# Reshaping an antibody Fv against SpoIIID

The starting design is a 229-residue antibody Fv modelled against SpoIIID, a transcriptional regulator of sporulation in Bacillota. Every structure here is computed, and every effect on binding reflects how a prediction rated the interface, with nothing measured.

Target: MRDYIEERAVEIADYIIENSATVRQTAKQFRISKSTVHKDVTERLLQINPSLAQEARKVLDMNKSERHIRGGMATREKYLHQHLRQM

Starting Fv: VH: QVQLQQSAAELARPGASVKMSCKASGYVSRSLSIHWVKQRPGQGLEWIGYIRPFYGNTEYNQNFKDKTTLTADKSSSTAYMQLNSLTSEDSAVYYCARSLFYRDAYYWGQGTLVTVSA VL: DIVLTQSPASLAVSLGQRATISCRASESLSVDGLELLNWFQQTPGQPPKLLIYGASNLASGVPARFSGSGSGTDFSLNIHPMEEDDTAMYFCQQQLRYPYTFGGGTKLEIK

Here is the predicted structure of the unmutated complex.
């Protein structure tokens, strides 16, 4: 097992959760492929922190179902809910 | 942007313990990891280990496992390193550092000098 | 542990010329198309400063005269043109596997 992969998986998951990020946005940020992002969150992170993997997956599933309403402002609404206010 | 502030220099006697801190400030995430590195005067760099303050998990270089204890206070994003059973071999500058994979971000604290003398 | 061997241990280079520092790893640092090798500069009394990450990527705020190359087990740091401010120690570091390890360092100075 490579320690880089474990560290990257945790960082990817937290980035997704904190920013309500899509797989595409995350792949761009970490300069890796979209398939690598998906594998890190779905397969690799489950071996490290199953709870974090599930939390990140919920965000990715929500982003997928809300794609048609996404603009810059949709991410802001989710950010406010996650960080400063309960809505 | 993250900044790392380390605690002041320590002067200690052989056999004692010291505990130093590394506080992350600015924007931090739950995935923050704080790495510790030892540098003896005129020598290279040795990785000691890391802690993630939010999750509490640690990794240690085997060479430091019995010498060091890494702890954290997640509410303040502060990591601590305790050095036990000090000898002159422990006299060094100790750095804390944070890296983010492929984000060109690698931040170092300014170091904590530990001097062990009789 | 992954051993990093830097060469030379000491190097003197004339202003404006090219300095080349080598780092060889005891095993490949490649994973997922990435090279997990960083370069740091350290002046006396200062913490290390990141120059190059991922073998060849210039860190933010680092002058373009610094460059990195290599893959697998063999890596190089290049400085061209050499300037007075480049007098320092240079270290390579691997981030592939714990314990993370550093090269022994290269002292670079003006000839």
């Amino acid at each position: 097992m490579r320690d880089y992969i474990e560290e990257r998986a945790v960082e990817i998951a937290d980035y997704i959760i904190e920013n309500s990020a899509t797989v595409r946005q995350t792949a761009k940020q970490f300069r890796i492929s979209k398939s690598t992002v998906h594998k890190d969150v779905t397969e690799r992170l489950l071996q490290i922190n199953p709870s974090l993997a599930q939390e990140a997956r919920k965000v990715l599933d929500m982003n997928k179902s809300e794609r048609h309403i996404r603009g810059g402002m949709a991410t802001r609404e989710k950010y406010l809910h996650q960080h400063l206010r309960q809505m | 942007q993250v900044q790392l502030q380390q605690s002041a220099a320590e002067l200690a006697r052989p056999g004692a313990s010291v505990k130093m801190s590394c506080k992350a400030s600015g924007y931090v995430s739950r995935s923050l990891s704080i790495h510790w590195v030892k540098q003896r005067p005129g020598q290279g760099l040795e990785w000691i280990g890391y802690i993630r303050p939010f999750y509490g998990n640690t990794e240690y270089n085997q060479n430091f496992k019995d010498k060091t204890t890494l702890t954290a206070d997640k509410s303040s994003s502060t990591a601590y390193m305790q050095l036990n059973s000090l000898t002159s071999e422990d006299s060094a500058v100790y750095y804390c550092a944070r890296s983010l994979f492929y984000r060109d971000a690698y931040y170092w604290g300014q170091g904590t000098l530990v001097t062990v003398s009789a | 542990d992954i051993v990093l061997t830097q060469s030379p241990a000491s190097l003197a280079v004339s202003l404006g010329q090219r300095a080349t520092i080598s780092c060889r790893a005891s095993e490949s640092l490649s994973v997922d198309g990435l090279e997990l090798l960083n370069w740091f500069q350290q002046t006396p009394g200062q913490p290390p400063k990141l120059l190059i990450y991922g073998a060849s990527n210039l860190a933010s705020g680092v002058p373009a005269r610094f460059s990195g190359s290599g893959s697998g087990t063999d890596f190089s740091l290049n400085i061209h043109p050499m300037e007075e401010d480049d007098t320092a120690m240079y270290f390579c570091q691997q981030q592939l596997r714990y314990p993370y390890t550093f090269g022994g360092g290269t002292k670079l100075e003006i000839k």

Numbering runs sequentially along each chain, without a standard antibody scheme. Binder residues are marked VH or VL, and all others belong to the target.

The Fv lies along a largely acidic helix near the target's N-terminus. At one end, VL Val31, Leu34 and Leu36 gather around target Tyr4, while VL Asp32 forms salt bridges with target Arg8 and Arg44. In the middle, VH Phe101 rests against the helix, and VL Tyr98 and Tyr100 hydrogen-bond to target Glu7. Farther along, VH Arg30 pairs with target Asp14 and Glu55.

Each variant is built on, and compared with, the best design so far, called the template.

## VH Ser31 to Arg, VH Phe101 to Gly, VL Tyr98 to Trp

Once these replacements are in the sequence, predicted affinity is much lower. In the template, VH Ser31 fits against target Val10, Glu11 and Asp14, VH Phe101 covers Tyr4, Glu7, Arg8 and Glu11, and VL Tyr98 hydrogen-bonds to Glu7. The variant cannot be placed reliably on the target. Glycine may leave a hollow, or the larger residues may crowd the helix, but these effects cannot be separated.

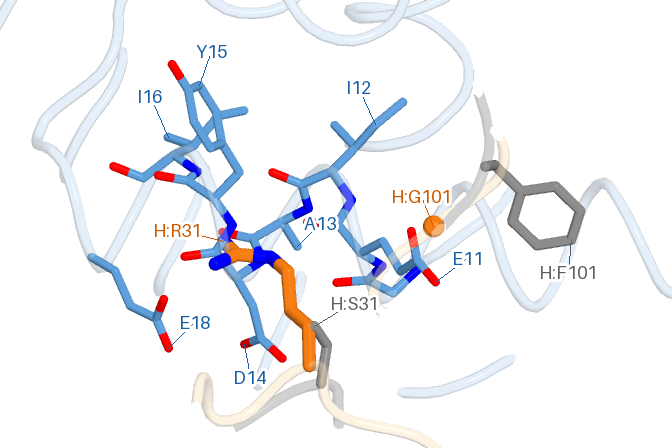
VH Phe101 to Gly and Ser31 to Arg, overlaid on the template's pose near target Val10, Glu11 and Asp14, with old side chains gray, new ones orange and target residues blue. Dashes in these pictures mark polar contacts in a single prediction; the discussion ignores those that don't recur across predictions.

## VH Ser29 to Lys, VH Arg30 to Tyr, VH Ser31 to Lys

As far as predicted binding goes, this set is strongly detrimental. VH Ser29 only grazes target Glu18, but tyrosine cannot reproduce the salt bridges of VH Arg30, and lysine is much longer than VH Ser31. No dependable pose emerges despite the added positive charge, which suggests that placement matters more than net charge.

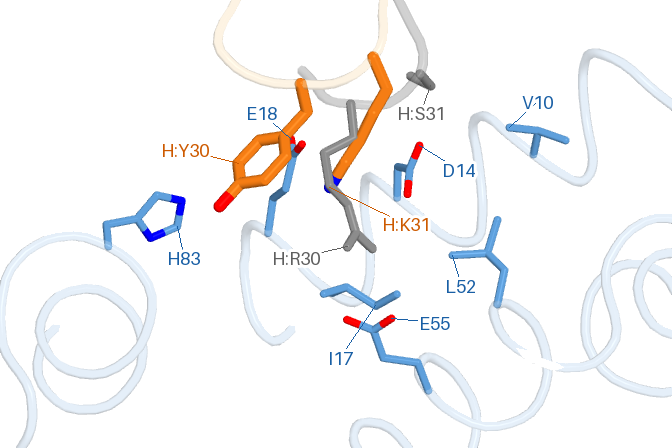
VH Ser31 to Lys and Arg30 to Tyr, overlaid on the template's pose near target Asp14, Glu18 and Glu55.

## VH Ser31 to Asp, VH Ser99 to Asp, VH Arg103 to Gln

Provided these replacements are present, the Fv's hold is expected to loosen sharply. Both VH serines lie near target Glu11, and VH Arg103 just brushes target Gln29. The variant's position is uncertain, but repulsion between the new aspartates and the acidic helix is a plausible cause.

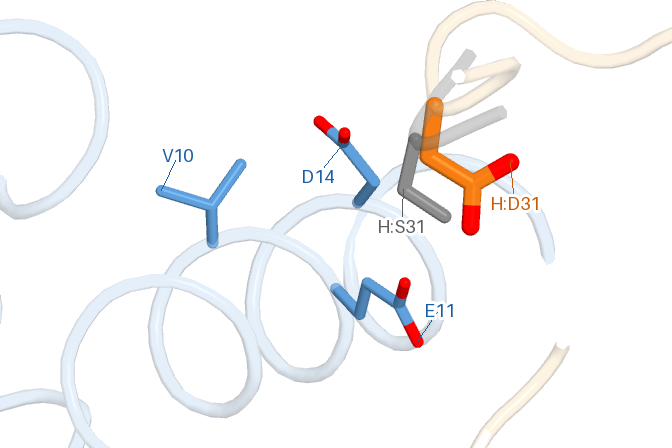
VH Ser31 to Asp, with target Val10, Glu11 and Asp14.

## VH Tyr27 to Leu, VH Ser99 to Lys, VL Tyr98 to Asn

With these replacements in the sequence, predicted affinity is about unchanged. VH Leu27 gives up the tyrosine's hydrogen bond to target Glu18. VL Asn98 loses the bond to target Glu7 but makes a backbone hydrogen bond with Asp3, while VH Lys99 gains a salt bridge to Glu7. Elsewhere, VL Val31 leaves target Tyr4 and Ile5, and VL Asp32 loses Arg8. Gains and losses appear to cancel, and the template stays.

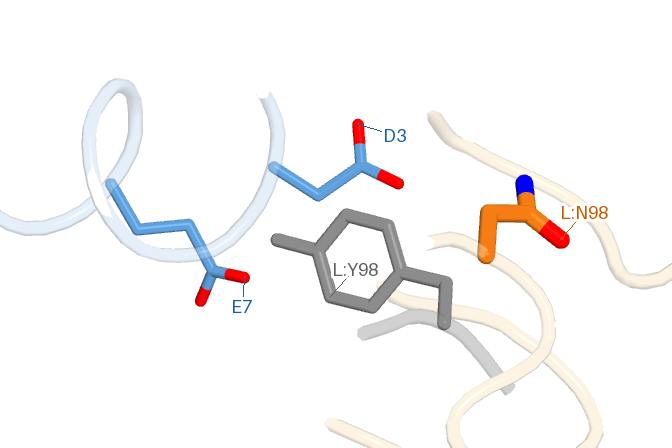
VL Tyr98 to Asn, with target Asp3 and Glu7.

## VL Asp32 to Tyr

For binding the target, this replacement is predicted to be highly detrimental. The aspartate pairs with target Arg8 and Arg44, a basic patch beside the acidic face. Tyrosine is neutral and much bulkier, and with it the model finds no convincing pose. As this is the only change, the site probably needs the charge, the small size or both.

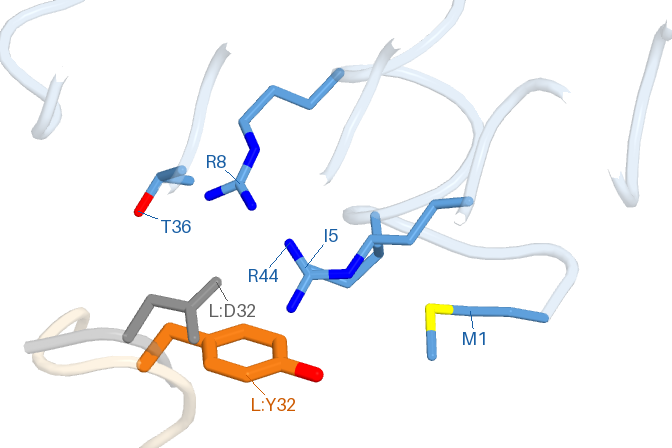
VL Asp32 to Tyr, with target Ile5, Arg8, Thr36 and Arg44.

## VH Leu100 to Asn, VL Leu36 to Trp, VL Tyr98 to Ser

With this set present, the modelled hold weakens greatly. VH Leu100 has only a glancing contact with target Glu11, whereas VL Leu36 leans on Tyr4 and VL Tyr98 on Asp3 and Glu7. Tryptophan may crowd target Tyr4, and serine offers little surface, but without a trustworthy pose the cause stays open.

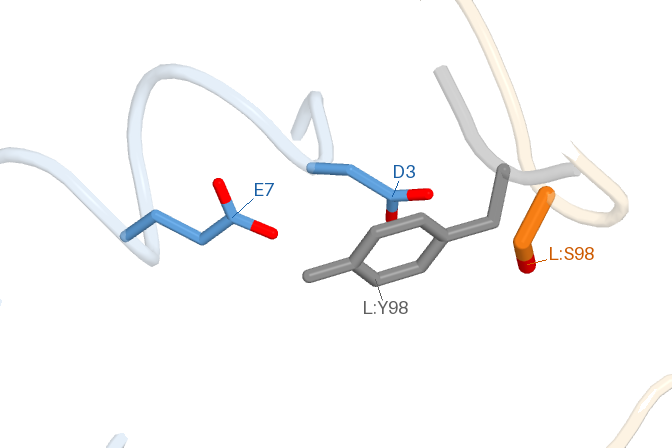
VL Tyr98 to Ser, with target Asp3 and Glu7.

## VL Leu34 to Gly

Once glycine is in place, affinity is expected to stay about the same. The leucine's contact with target Tyr4 disappears, as does the backbone bond from VL Leu96 to that residue. VL Asp32 trades its salt bridge to target Arg8 for a backbone hydrogen bond, while VH Ser29 gains a bond to Glu18 and VH Tyr55 meets Val10. The leucine seems dispensable, but removing it offers no advantage and the template stands.

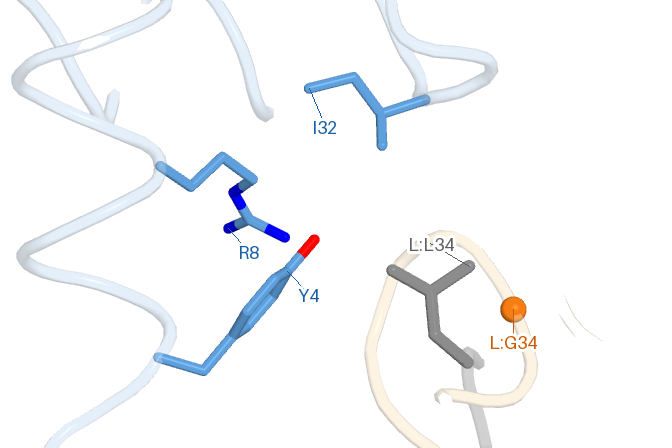
VL Leu34 to Gly, with target Tyr4, Arg8 and Ile32.

## VH Phe101 to Thr, VH Tyr102 to Trp, VL Leu36 to Phe

As far as computed binding goes, the combination is very harmful. Threonine is short and polar for the stretch of helix that VH Phe101 covers. The other replacements add bulk where VH Tyr102 meets target Phe30 and VL Leu36 meets target Tyr4. The complex is too uncertain to show which change matters most.

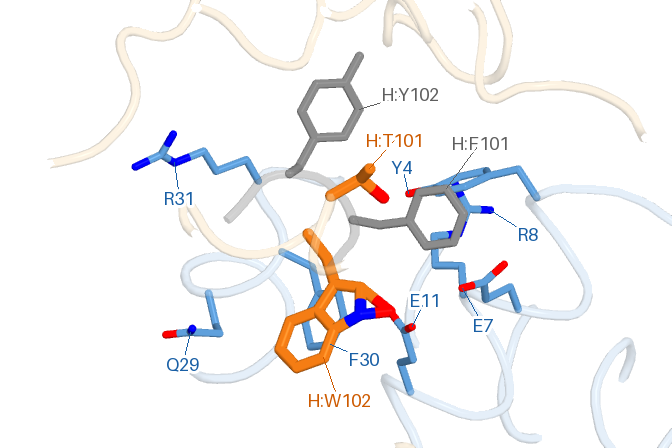
VH Phe101 to Thr and Tyr102 to Trp, with target Tyr4, Glu7, Arg8, Glu11 and Phe30.

## VH Arg30 to Thr

Provided threonine is present, the hold is predicted to loosen. Arginine's long, positive side chain reaches both target Asp14 and Glu55. Threonine has neither the length nor the charge, and the pose becomes unreliable. This single change suggests that those salt bridges help anchor the VH end of the interface.

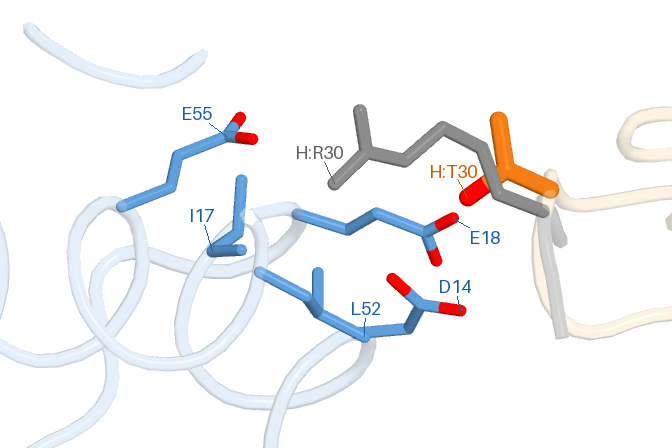
VH Arg30 to Thr, overlaid on the template's pose near target Asp14, Glu18 and Glu55.

## VH Arg52 to Ile, VL Leu36 to Ile, VL Tyr98 to Phe

Once these replacements are made, predicted affinity is lower. In the template, VH Arg52 lies against target Val10 and VL Leu36 against Tyr4. The variant has no well-defined pose. It lacks a positive charge near the acidic helix and the VL Tyr98 hydroxyl that can bond to target Glu7. That bond alone is a doubtful explanation, since the variant with VL Asn98 loses it at no net cost.

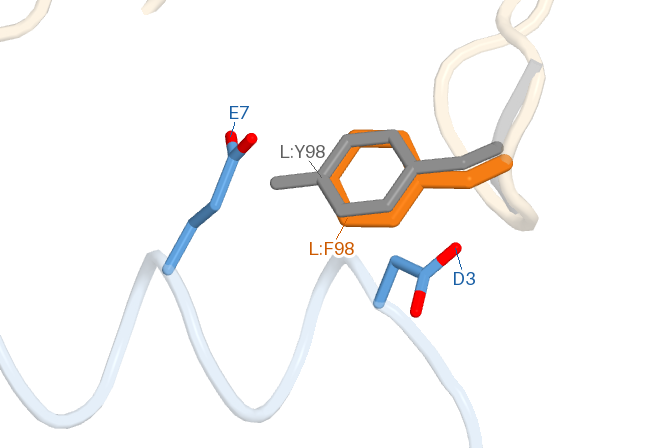
VL Tyr98 to Phe, overlaid on the template's pose near target Asp3 and Glu7.

## VH Arg30 to Asn, VH Tyr102 to Lys, VL Arg97 to Lys

For predicted binding, this set is detrimental. It removes the charge of VH Arg30 and the ring that VH Tyr102 sets against target Phe30, while VL Arg97 only skims target Asp3. The Fv's placement is again unresolved. The result fits a need for VH Arg30, though the other changes may contribute.

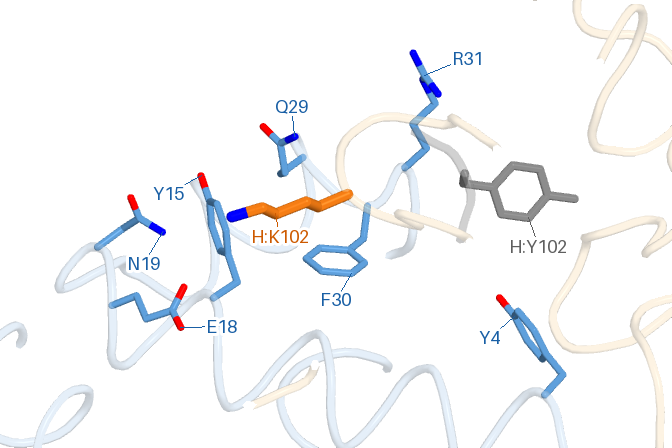
VH Tyr102 to Lys, overlaid on the template's pose near target Tyr15, Gln29 and Phe30.

## VL Ser30 to Glu

With glutamate present, the modelled grip holds about steady. Neither residue makes a lasting contact with the target, so the added charge apparently has nothing to act on. The template keeps its serine.

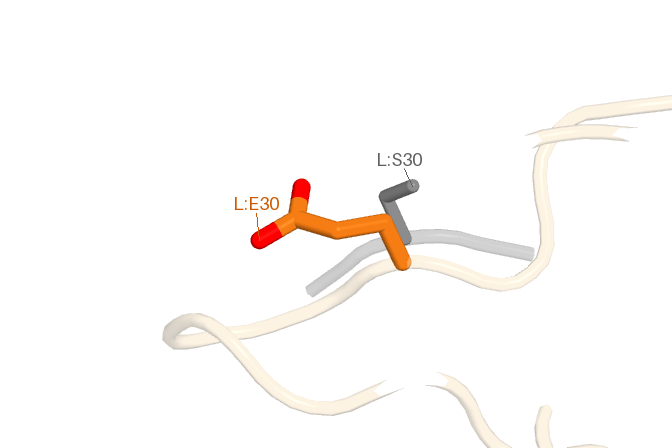
VL Ser30 to Glu, with no target residue near enough to draw.

## VH Phe101 to Leu

Once leucine is in the sequence, predicted affinity is higher. It touches target Tyr4, Glu7, Arg8 and Glu11 just as phenylalanine does, and keeps the backbone hydrogen bond to Glu11. VH Ser29 also gains a bond to target Glu18. A smaller side chain that is still hydrophobic may let the helix settle more comfortably. This variant becomes the template.

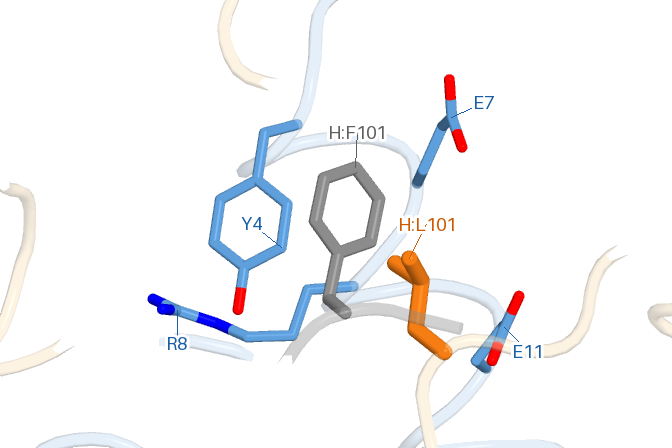
VH Phe101 to Leu, with target Tyr4, Glu7, Arg8 and Glu11.

## VH Ser99 to Asp

As far as binding goes, this replacement is predicted to be strongly detrimental. The serine sits at the edge of contact with target Glu11, and aspartate alone is enough to leave the pose undetermined. Like-charge repulsion is a likely reason, consistent with lysine at this position pairing with target Glu7. Even a marginal position can be sensitive to charge.

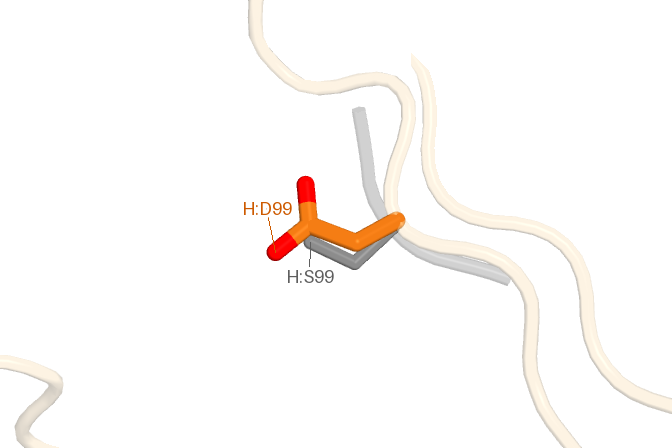
VH Ser99 to Asp, with no target residue close enough to be shown.

## VH Asp104 to Phe, VL Leu36 to Val, VL Gln95 to Asn

Provided these replacements are present, the hold is expected to tighten. Their own contacts explain little: VH position 104 has no persistent partner before or after, VL Val36 still meets target Tyr4, and VL Asn95, like the glutamine, only grazes it.

The differences appear elsewhere. VH Tyr50 gains a hydrogen bond and VH Arg52 a salt bridge to target Glu7, while VH Leu101 shifts from Tyr4, Glu7 and Arg8 toward Gln29. Shorter side chains and one less negative charge may allow a better seating, but no single replacement can be credited. All three enter the template.

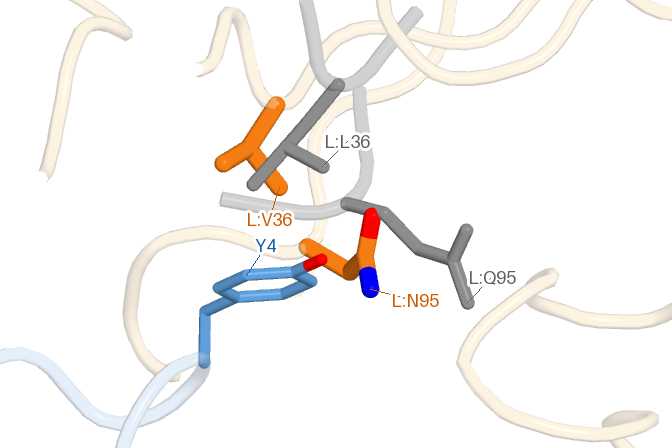
VL Leu36 to Val and Gln95 to Asn, with target Tyr4.

## VL Val31 to Thr

With threonine in the sequence, computed affinity rises. In the current template, the valine touches target Arg2, Tyr4 and Ile5. Threonine keeps only Ile5, which neighboring VL Asp32 now meets as well. A similarly sized but more polar residue may suit this site, though the contacts do not clearly explain the gain. The replacement is carried forward.

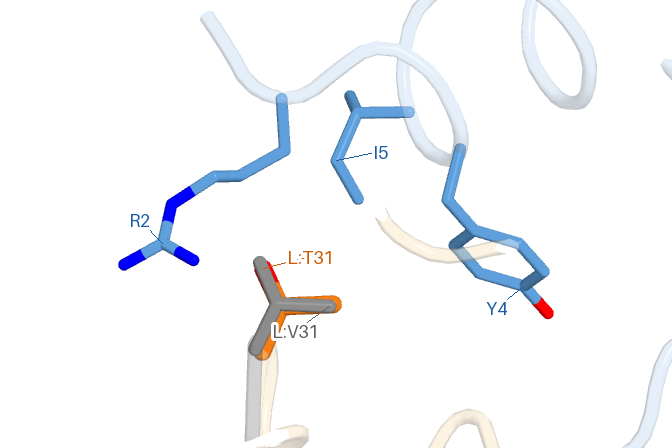
VL Val31 to Thr, with target Arg2, Tyr4 and Ile5.

## VH Phe54 to Asn, VH Arg103 to Glu, VL Arg97 to Glu

For binding the target, this set is predicted to be beneficial. Neither VH position has a stable target contact before or after. At VL position 97, an arginine that skims target Asp3 gives way to a glutamate that lies against Arg2 and forms a salt bridge with it.

VH Leu101 returns from target Gln29 to Tyr4 and Glu7, VH Leu100 meets Glu11, and VH Ser31 loses its backbone bond to Asp14. The new charge pair is the most direct explanation, although it is not tested alone. All three replacements join the template.

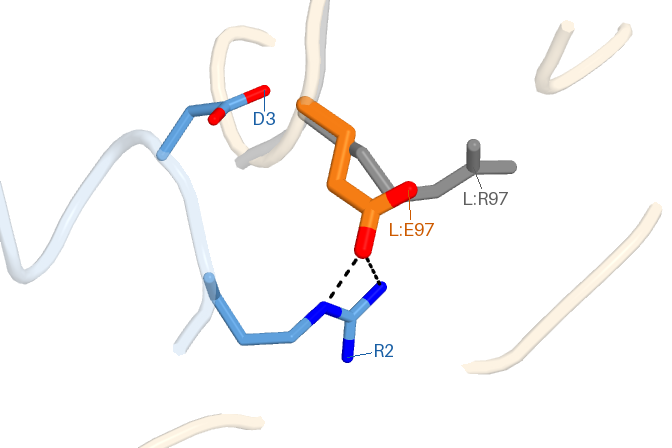
VL Arg97 to Glu, with target Arg2 and Asp3.

## VH Phe104 to Tyr, VL Tyr53 to Gln, VL Tyr100 to Leu

With these replacements present, the predicted hold loosens sharply. In this template, VH Phe104 rests against target Phe30 and Arg31. Tyrosine hydrogen-bonds to Arg31 but leaves Phe30. VL Gln53 loses the framework tyrosine's bond to target Arg31, and VL Leu100 touches Asp3 instead of bonding to Glu7.

Across the interface, VH Arg30 loses target Asp14 and VH Ser29 loses Glu18. New contacts with target Tyr4 and Val10 apparently cannot make up for the missing polar ones, and the template is retained.

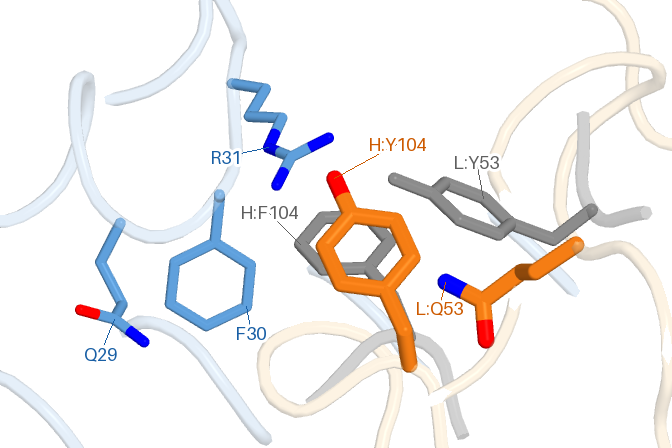
VH Phe104 to Tyr and VL Tyr53 to Gln, with target Gln29, Phe30 and Arg31.

## The resulting Fv

The best design carries VH Phe54 to Asn, Phe101 to Leu, Arg103 to Glu and Asp104 to Phe, together with VL Val31 to Thr, Leu36 to Val, Gln95 to Asn and Arg97 to Glu. It is predicted to bind far better than the starting design, with a confidently modelled interface.

Final Fv: VH: QVQLQQSAAELARPGASVKMSCKASGYVSRSLSIHWVKQRPGQGLEWIGYIRPNYGNTEYNQNFKDKTTLTADKSSSTAYMQLNSLTSEDSAVYYCARSLLYEFAYYWGQGTLVTVSA VL: DIVLTQSPASLAVSLGQRATISCRASESLSTDGLEVLNWFQQTPGQPPKLLIYGASNLASGVPARFSGSGSGTDFSLNIHPMEEDDTAMYFCQQNLEYPYTFGGGTKLEIK

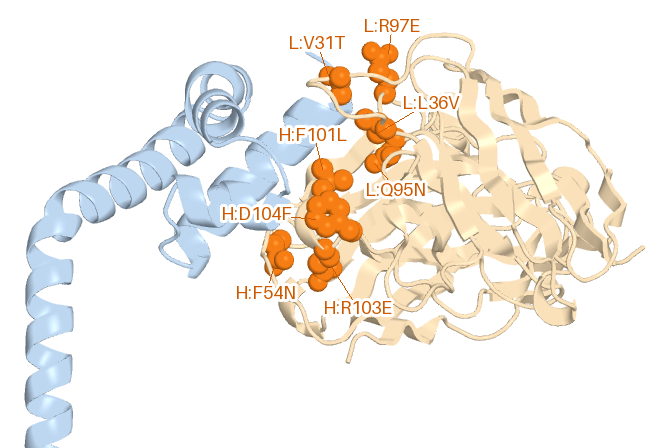
The final complex, with the target pale blue, the Fv pale orange and side chains that differ from the start as orange spheres.

## What SpoIIID wants from a binder

The predictions favor charges matched to each patch of the target. Single replacements support a long, positive arginine at VH 30 for target Asp14 and Glu55, and a compact acid at VL 32 for target Arg8 and Arg44. Glutamate at VL 97, facing target Arg2, is also favored, though only as part of a set.

Between these anchors, the predictions favor moderate size: leucine at VH 101 along the helix, threonine at VL 31 beside target Ile5 and, less certainly, valine at VL 36 against Tyr4. The best model also keeps rings at VH 102 and 104 against target Phe30, tyrosines at VL 98 and 100 bonding to Glu7, and VL Tyr53 bonding to Arg31.

The clearest changes to avoid are aspartate at VH 99 and loss of VH Arg30 or VL Asp32. Charged residues at VH 31, large rings at VL 36, and glycine or threonine at VH 101 also look unfavorable, but that evidence comes only from variants with several replacements.